A nanobody against a flatworm leucine-rich repeat protein

The surface this nanobody covered lay near the C-terminal end of its target, leucine-rich repeat-containing protein 1 from Platyhelminthes. It consisted of a short, isoleucine-rich strand and the loops on either side. All structures and binding effects described here were computed, not measured.

Target sequence: MFTCLPFVKPCGKQIDHIDRRHAKLDQVPDEVLRSFRTLEECRLDANQIKELPKARNFFRLERIRYLTLSDNDLTRIPPGLGNFSQLVELDISRNDISELPPSIRLCDSLQIIDISNNPLQR

Starting nanobody sequence: QVQLVESGGGSVQAGGSLRLSCAASGYTVTSYASGWFRQAPGKEREGVAALSAPLGYTYYADSVKGRFTVSLDNAKNTVYLQMNSLKPEDTALYYCAAIARFIIGSVSEEDAQYWGQGTQVTVSA

The two are predicted to dock like this:
């Protein structure tokens, strides 16, 4: 059982939502990676992100439920996607992705996926 | 380029069966959800069935549940619609579609990205 004690470092504000749409980003911002324990919603649509981090921290977003990355420059989705067992919605539309990782089958909570406007072949 | 070609349509008496095929090229059916739609004369096109290979789920409209089965053959890159116990109200032009945005519990034509030309199914009383 975990509790916050009065003489221990105060419980910080938990970040559960990050929205950086239209922010001229070329990579996933560090604040997303630092919030991996608590983040439930991540909106990064309409940026210039070319790849998702391969670092374990991005695929440690174990509480993530909503992830939108539409209108970016992604070419692949790493197999770590399968770690997102609570993911409900994934929007990766309007990118340059050529195939989905087979690990997407591990996303047991997924209800909505948008892969439109990608060069999916094979 | 992406191409979907339906086949297997035809005429059958009520109570009969037909199997529709949708041969896909230019993409892999296991990367999309595949849907079957139909349009009766003078009616709007409606979703009938869908199969999402990436997510492992199937959907059927209430009007066809228990009678129609959607399946795929990965090696042939083909989606099938087995239609049993056909009724005159199943008469329509049947289309297959690649669904790039799919939502559990629904099949809507606005979610389809690629369409076939259609195959006619006629069920006589």

Numbering is sequential along each chain, not by an antibody scheme. At the start, the binder's CDR3 ran along the target's strand, with backbone hydrogen bonds from Ala100, Phe102 and Ile104 to the target's Ile115, Ile113 and Gln111, respectively. The binder's Arg101 formed a salt bridge with the target's Asp114, while CDR1 and CDR2 reached the flanking loops. Each variant was built on the running best and compared with it, and all changes refer to the binder.

The predicted effect of Phe102Glu was a decrease in binding. This CDR3 phenylalanine had rested against the target's Ile113, and the variant had no reliable placement. A charged carboxylate was probably a poor partner for that hydrocarbon side chain.

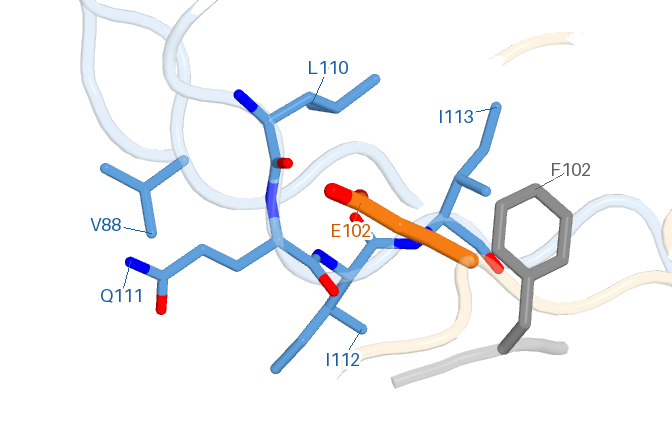
Phe102Glu, laid onto the earlier pose near the target's Ile112 and Ile113, with the old side chain gray, the new one orange and target residues blue. Here and below, any dashes link polar atoms that lie close in one sampled model; a bond that most other predictions lack is treated as absent in the text.

With Tyr27Met, the binder's modelled hold on the target was about the same. Both side chains at this CDR1 position only grazed the target's Leu120 and Gln121, so there was apparently little to gain or lose.

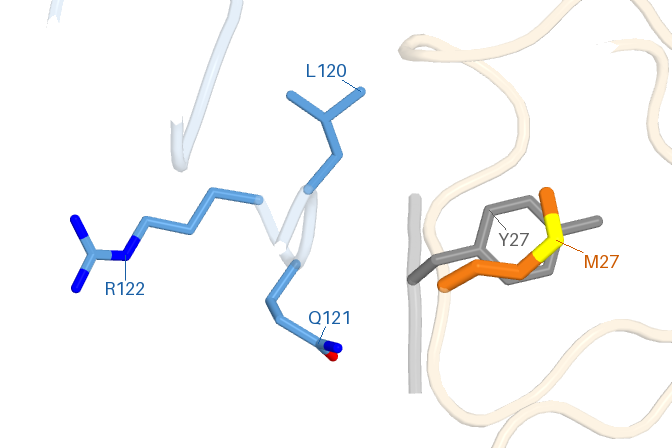
Tyr27Met beside the target's Leu120, Gln121 and Arg122.

Per the model, binding after Tyr32Asp/Leu55Ile moved downward. Tyr32 in CDR1 had lain against the target's Ile115 and Leu120, and Leu55 in CDR2 against its Leu110. The variant's position was uncertain. Putting a charge among nonpolar neighbours was a plausible cost, but reshaping residue 55 could also have mattered.

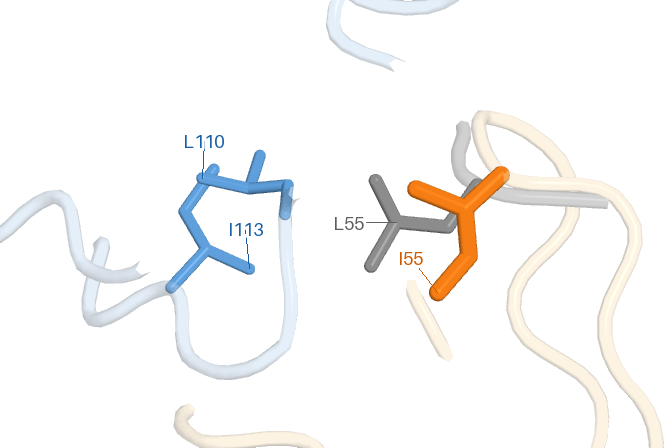
Leu55Ile on the earlier pose, near the target's Leu110 and Ile113.

For Ala100Lys/Ile104Pro, the prediction was weaker binding. Both residues had paired with the target's backbone, and no dependable pose remained. Proline lacks the amide hydrogen used in strand pairing, and lysine may have crowded the target's Ile115 and Ser116.

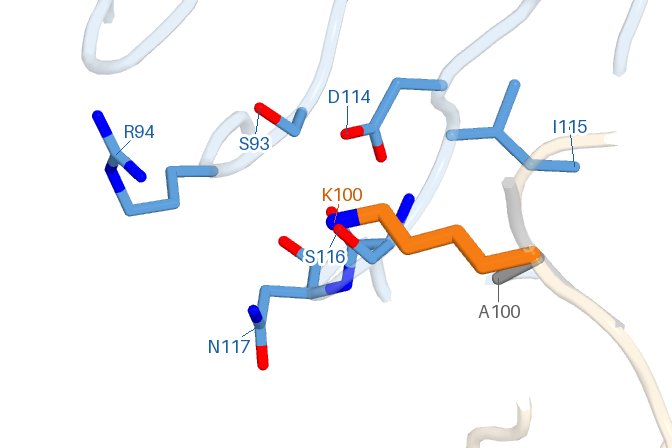
Ala100Lys on the earlier pose, near the target's Asp114, Ile115 and Ser116.

With Leu55Lys, the computed hold loosened. The leucine had touched the target's Leu110, whereas the lysine variant found no convincing position. This single change suggested that a positive charge suited the nonpolar patch poorly.

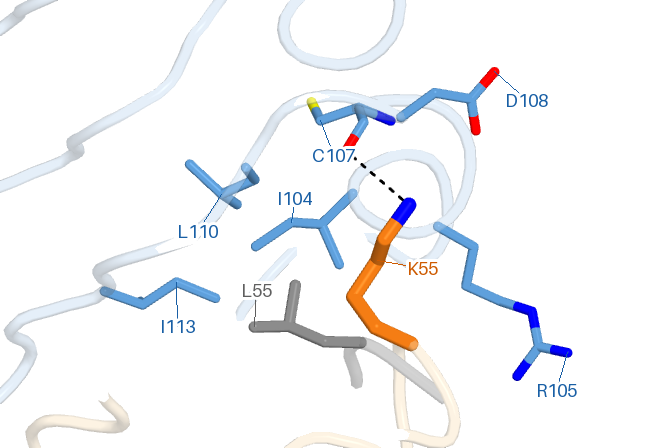
Leu55Lys with the target's Ile104, Arg105, Leu110 and Ile113.

Modelled binding after Thr30Ile moved neither up nor down appreciably. Neither residue at this CDR1 position kept a steady contact with the target, so the added hydrocarbon seemingly went unused.

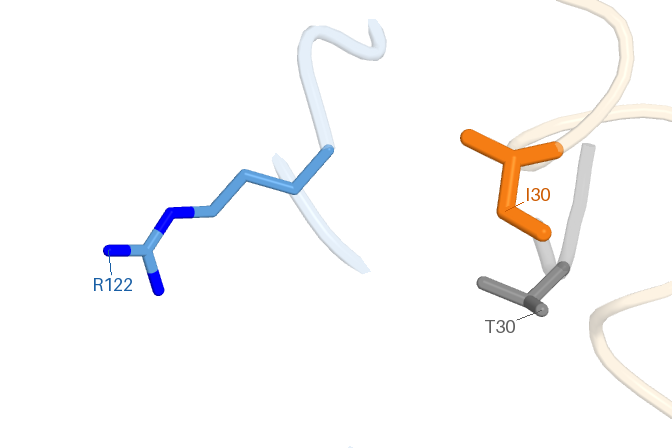
Thr30Ile near the target's Arg122.

The predicted effect of Thr30Leu/Ile104Val was an increase in binding, and this variant became the running best. Leu30 still made no lasting contact, and Val104 kept the isoleucine's backbone bond and packing with the target's Gln111. The contacts did not explain the gain, and neither change could be credited alone.

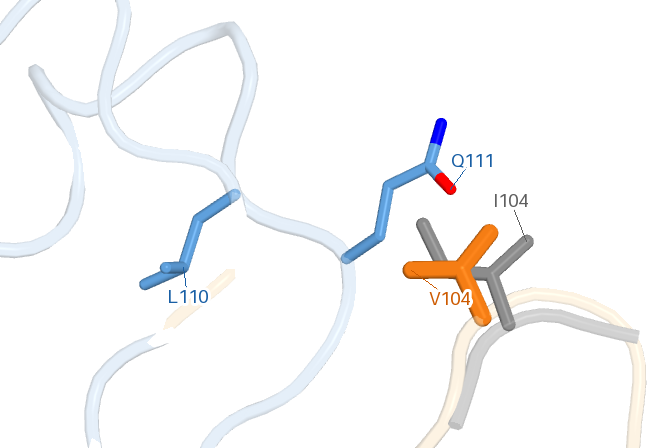
Ile104Val beside the target's Leu110 and Gln111.

With Gly26Val/Ser31Ile/Arg101Glu, the modelled hold loosened greatly. In CDR1, Gly26 had skimmed the target's Leu120 and Gln121, and Ser31 had leaned on that leucine. The variant could not be placed reliably. Turning Arg101's salt bridge with the target's Asp114 into a pairing of like charges was a likely cause, though not an isolated one.

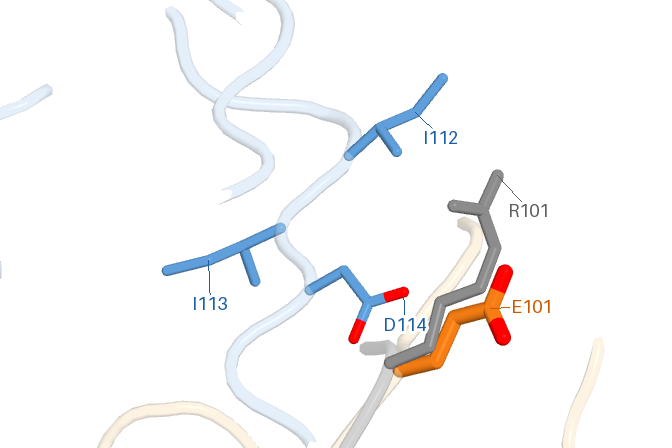
Arg101Glu with the target's Ile112, Ile113 and Asp114.

Per the model, binding after Thr28Glu/Ala100Arg/Phe102Pro fell sharply, leaving no trustworthy pose. Thr28 in CDR1 had met the target's Arg122, while the other two residues had bonded to its Ile115 and Ile113. Proline probably disrupted this backbone pairing, and arginine may have been too bulky for the alanine's place.

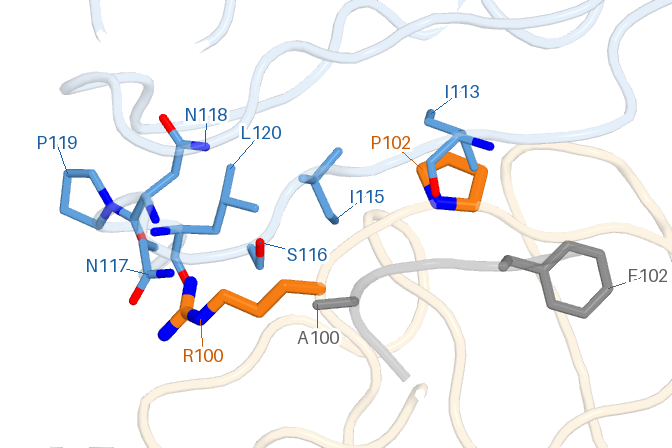
Ala100Arg/Phe102Pro on the earlier pose, near the target's Ile113, Ile115 and Ser116.

For Gly26Tyr/Leu55Phe/Arg101Lys, predicted binding was essentially level. Tyr26 only brushed the target's Gln121, but Phe55 spread beyond Leu110 to the target's Ile104 and Ile113. Lys101 stayed against the target's Asp114 without the salt bridge, and the binder's Tyr32 traded the target's Leu120 for Leu100. Gains and losses may have cancelled.

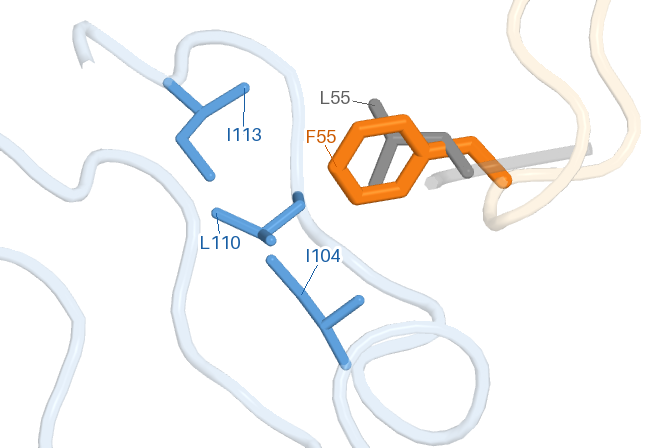
Leu55Phe with the target's Ile104, Leu110 and Ile113.

With Ser52Leu, the computed hold hardly changed. This CDR2 serine had made no steady contact, and the leucine just reached the target's Ile113. The binder's Tyr27 and Leu55 gained contacts with the target's Leu120 and Arg105, respectively, to no evident benefit.

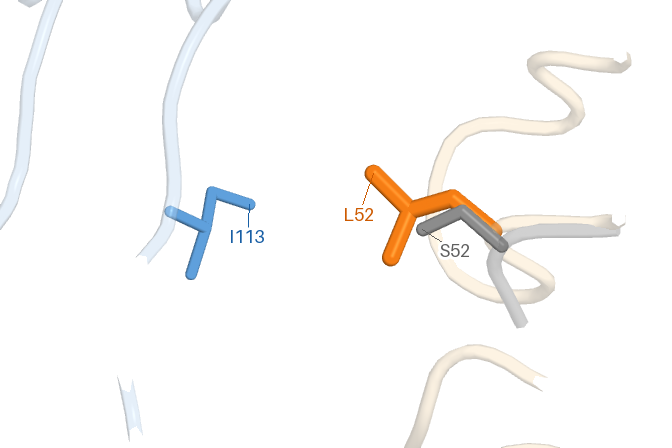
Ser52Leu near the target's Ile113.

Modelled binding after Gly56Asn/Phe102Leu stayed about where it was. In CDR2, Asn56 lay against the target's Arg105 and hydrogen-bonded to it, where glycine had scarcely reached. Leu102 preserved the backbone bond to the target's Ile113, suggesting that a nonpolar residue could serve here without an aromatic ring.

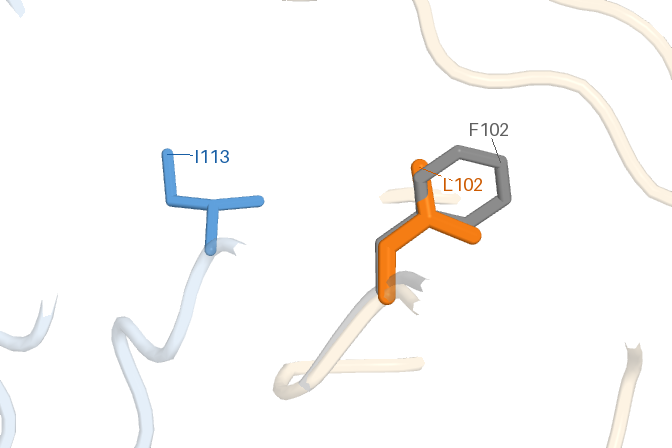
Phe102Leu beside the target's Ile113.

The predicted effect of Ala100Glu/Val104Ile/Gln113Ala was a decrease in binding. Glu100 kept its backbone bond to the target's Ile115 but lost the packing against it. Ile104 met the target's Gln111 as valine had, and shortening the binder's CDR3 Gln113 removed a contact with the target's Ser116. Either loss could have contributed.

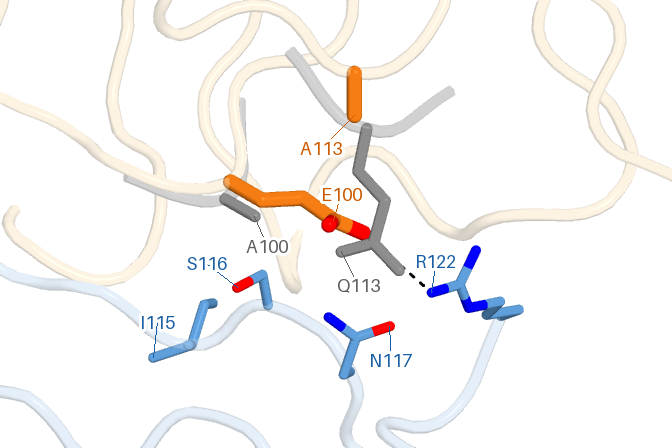
Ala100Glu/Gln113Ala with the target's Ile115, Ser116 and Asn117.

With Leu55Glu/Arg101Leu, the modelled hold became far weaker, and no pose was dependable. The changes put a charge where leucine had met the target's Leu110 and removed the charge that had paired with its Asp114. Both sites were plausibly mismatched.

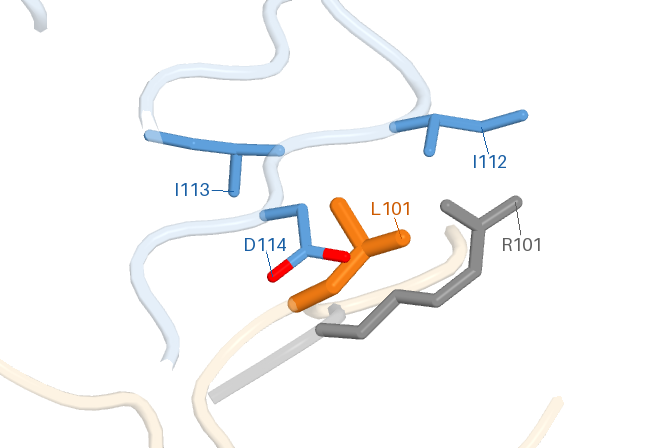
Arg101Leu on the earlier pose, near the target's Ile112, Ile113 and Asp114.

Per the model, binding after Leu55Ser/Arg101Ser dropped steeply, again without a reliable placement. Small, polar serines could presumably replace neither the packing against the target's Leu110 nor the salt bridge to its Asp114, so the loss did not require an unsuitable new charge.

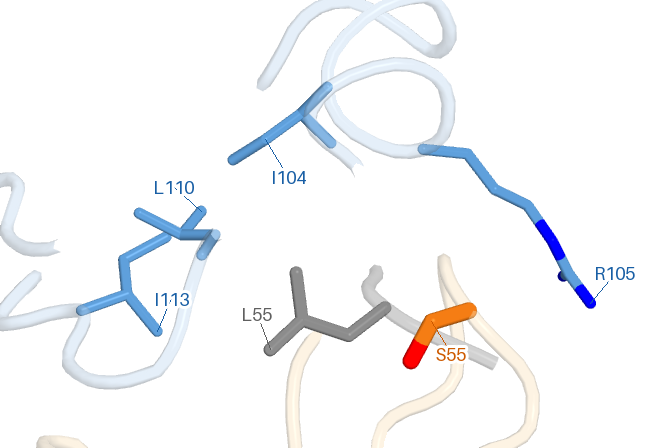
Leu55Ser on the earlier pose, near the target's Ile104, Leu110 and Ile113.

For Thr28Ser/Tyr32Asn/Leu55Phe, the prediction was reduced binding, with the pose unresolved. The original residues had touched the target's Arg122, Ile115 and Leu110, among others. Because Phe55 had been tolerated in another combination, suspicion fell on the smaller CDR1 side chains, especially the loss of the tyrosine ring.

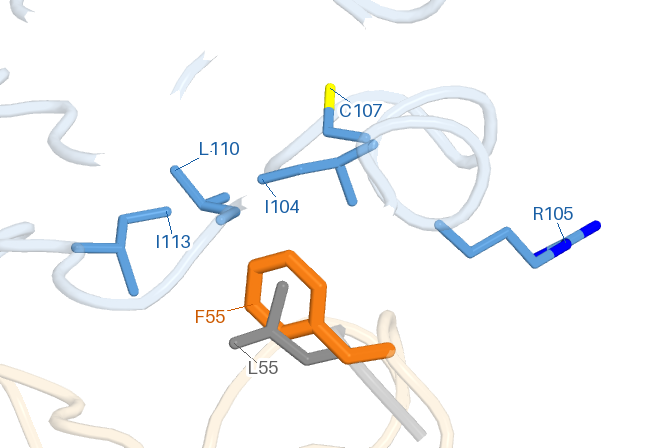
Leu55Phe with the target's Ile104, Arg105, Leu110 and Ile113.

With Pro54Val, the computed hold tightened, giving a new running best. Proline at this CDR2 position had touched the target's Leu100, whereas valine settled against the target's Ile104. The binder's Ala100 stopped packing against the target's Ile115. Freeing the backbone from proline's ring may have let the loop fit the nonpolar surface better.

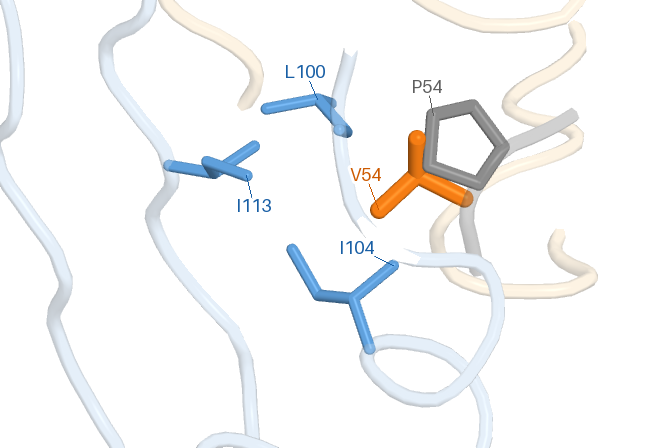
Pro54Val with the target's Leu100, Ile104 and Ile113.

Modelled binding after Ser52Leu/Val104Ile/Gln113Ala rose greatly, and the variant became the running best. The pose shifted. Leu52, unlike the serine, lay against the target's Ile115, and the binder's Ile104 added the target's Leu110 to its Gln111 contacts. Ala113 gave up the glutamine's faint contact with the target's Ser116 and Asn117. The binder's previously idle Leu30 now met the target's Leu120, Gln121 and Arg122. Meanwhile, the binder's Tyr32, Val54 and Leu55 left the target's Ile115, Ile104 and Leu110, respectively. All three changes had appeared earlier without a gain, so the benefit probably depended on their combination and on the surrounding sequence.

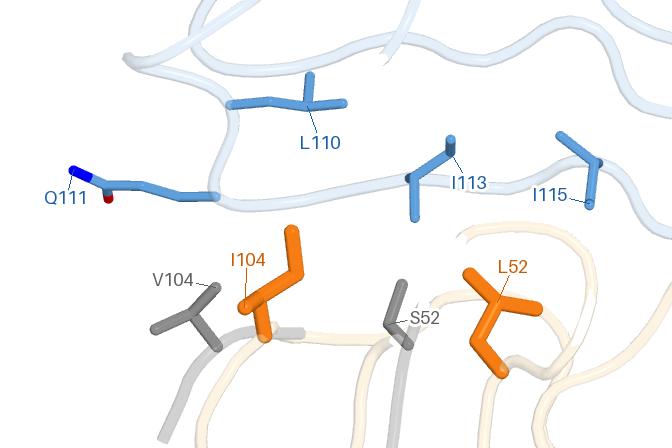
Val104Ile/Ser52Leu with the target's Leu110, Gln111, Ile113 and Ile115.

That variant was the best overall, predicted to bind far better than the start and with a confidently modelled interface. It carried Thr30Leu/Ser52Leu/Pro54Val/Gln113Ala, with position 104 back to isoleucine.

Final nanobody sequence: QVQLVESGGGSVQAGGSLRLSCAASGYTVLSYASGWFRQAPGKEREGVAALLAVLGYTYYADSVKGRFTVSLDNAKNTVYLQMNSLKPEDTALYYCAAIARFIIGSVSEEDAAYWGQGTQVTVSA

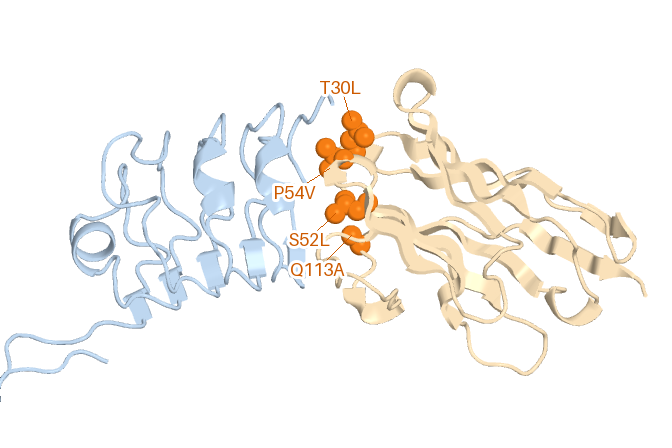
The final complex, with the target pale blue, the binder pale orange and side chains that differ from the start as orange spheres.

Taken together, the predictions favored a CDR3 paired along the target's strand, with nonpolar residues at binder positions 102 and 104 bonding to the backbone of the target's Ile113 and Gln111. They favored a positive residue at 101, where the final arginine paired with the target's Glu89 instead of Asp114. Alanine was the safest choice at 100, although replacements were tested only in combination.

Around that core, the predictions favored nonpolar CDR2 side chains, with Leu52 on the target's Ile115, Val54 on its Leu100 and Leu55 on its Ile104. In CDR1, Leu30 covered the target's C-terminal residues, Ser31 bonded to the backbone of its Ser116, and Tyr32 bonded to its Asn117. The framework's Asn74 added a hydrogen bond to the backbone of the target's Gln121.

The clearest things to avoid were lysine at binder position 55 and glutamate at 102, each predicted to weaken binding on its own. Combined changes also argued against proline in the paired CDR3 stretch, long charged residues at 100, small polar residues at 32 and loss of the positive charge at 101.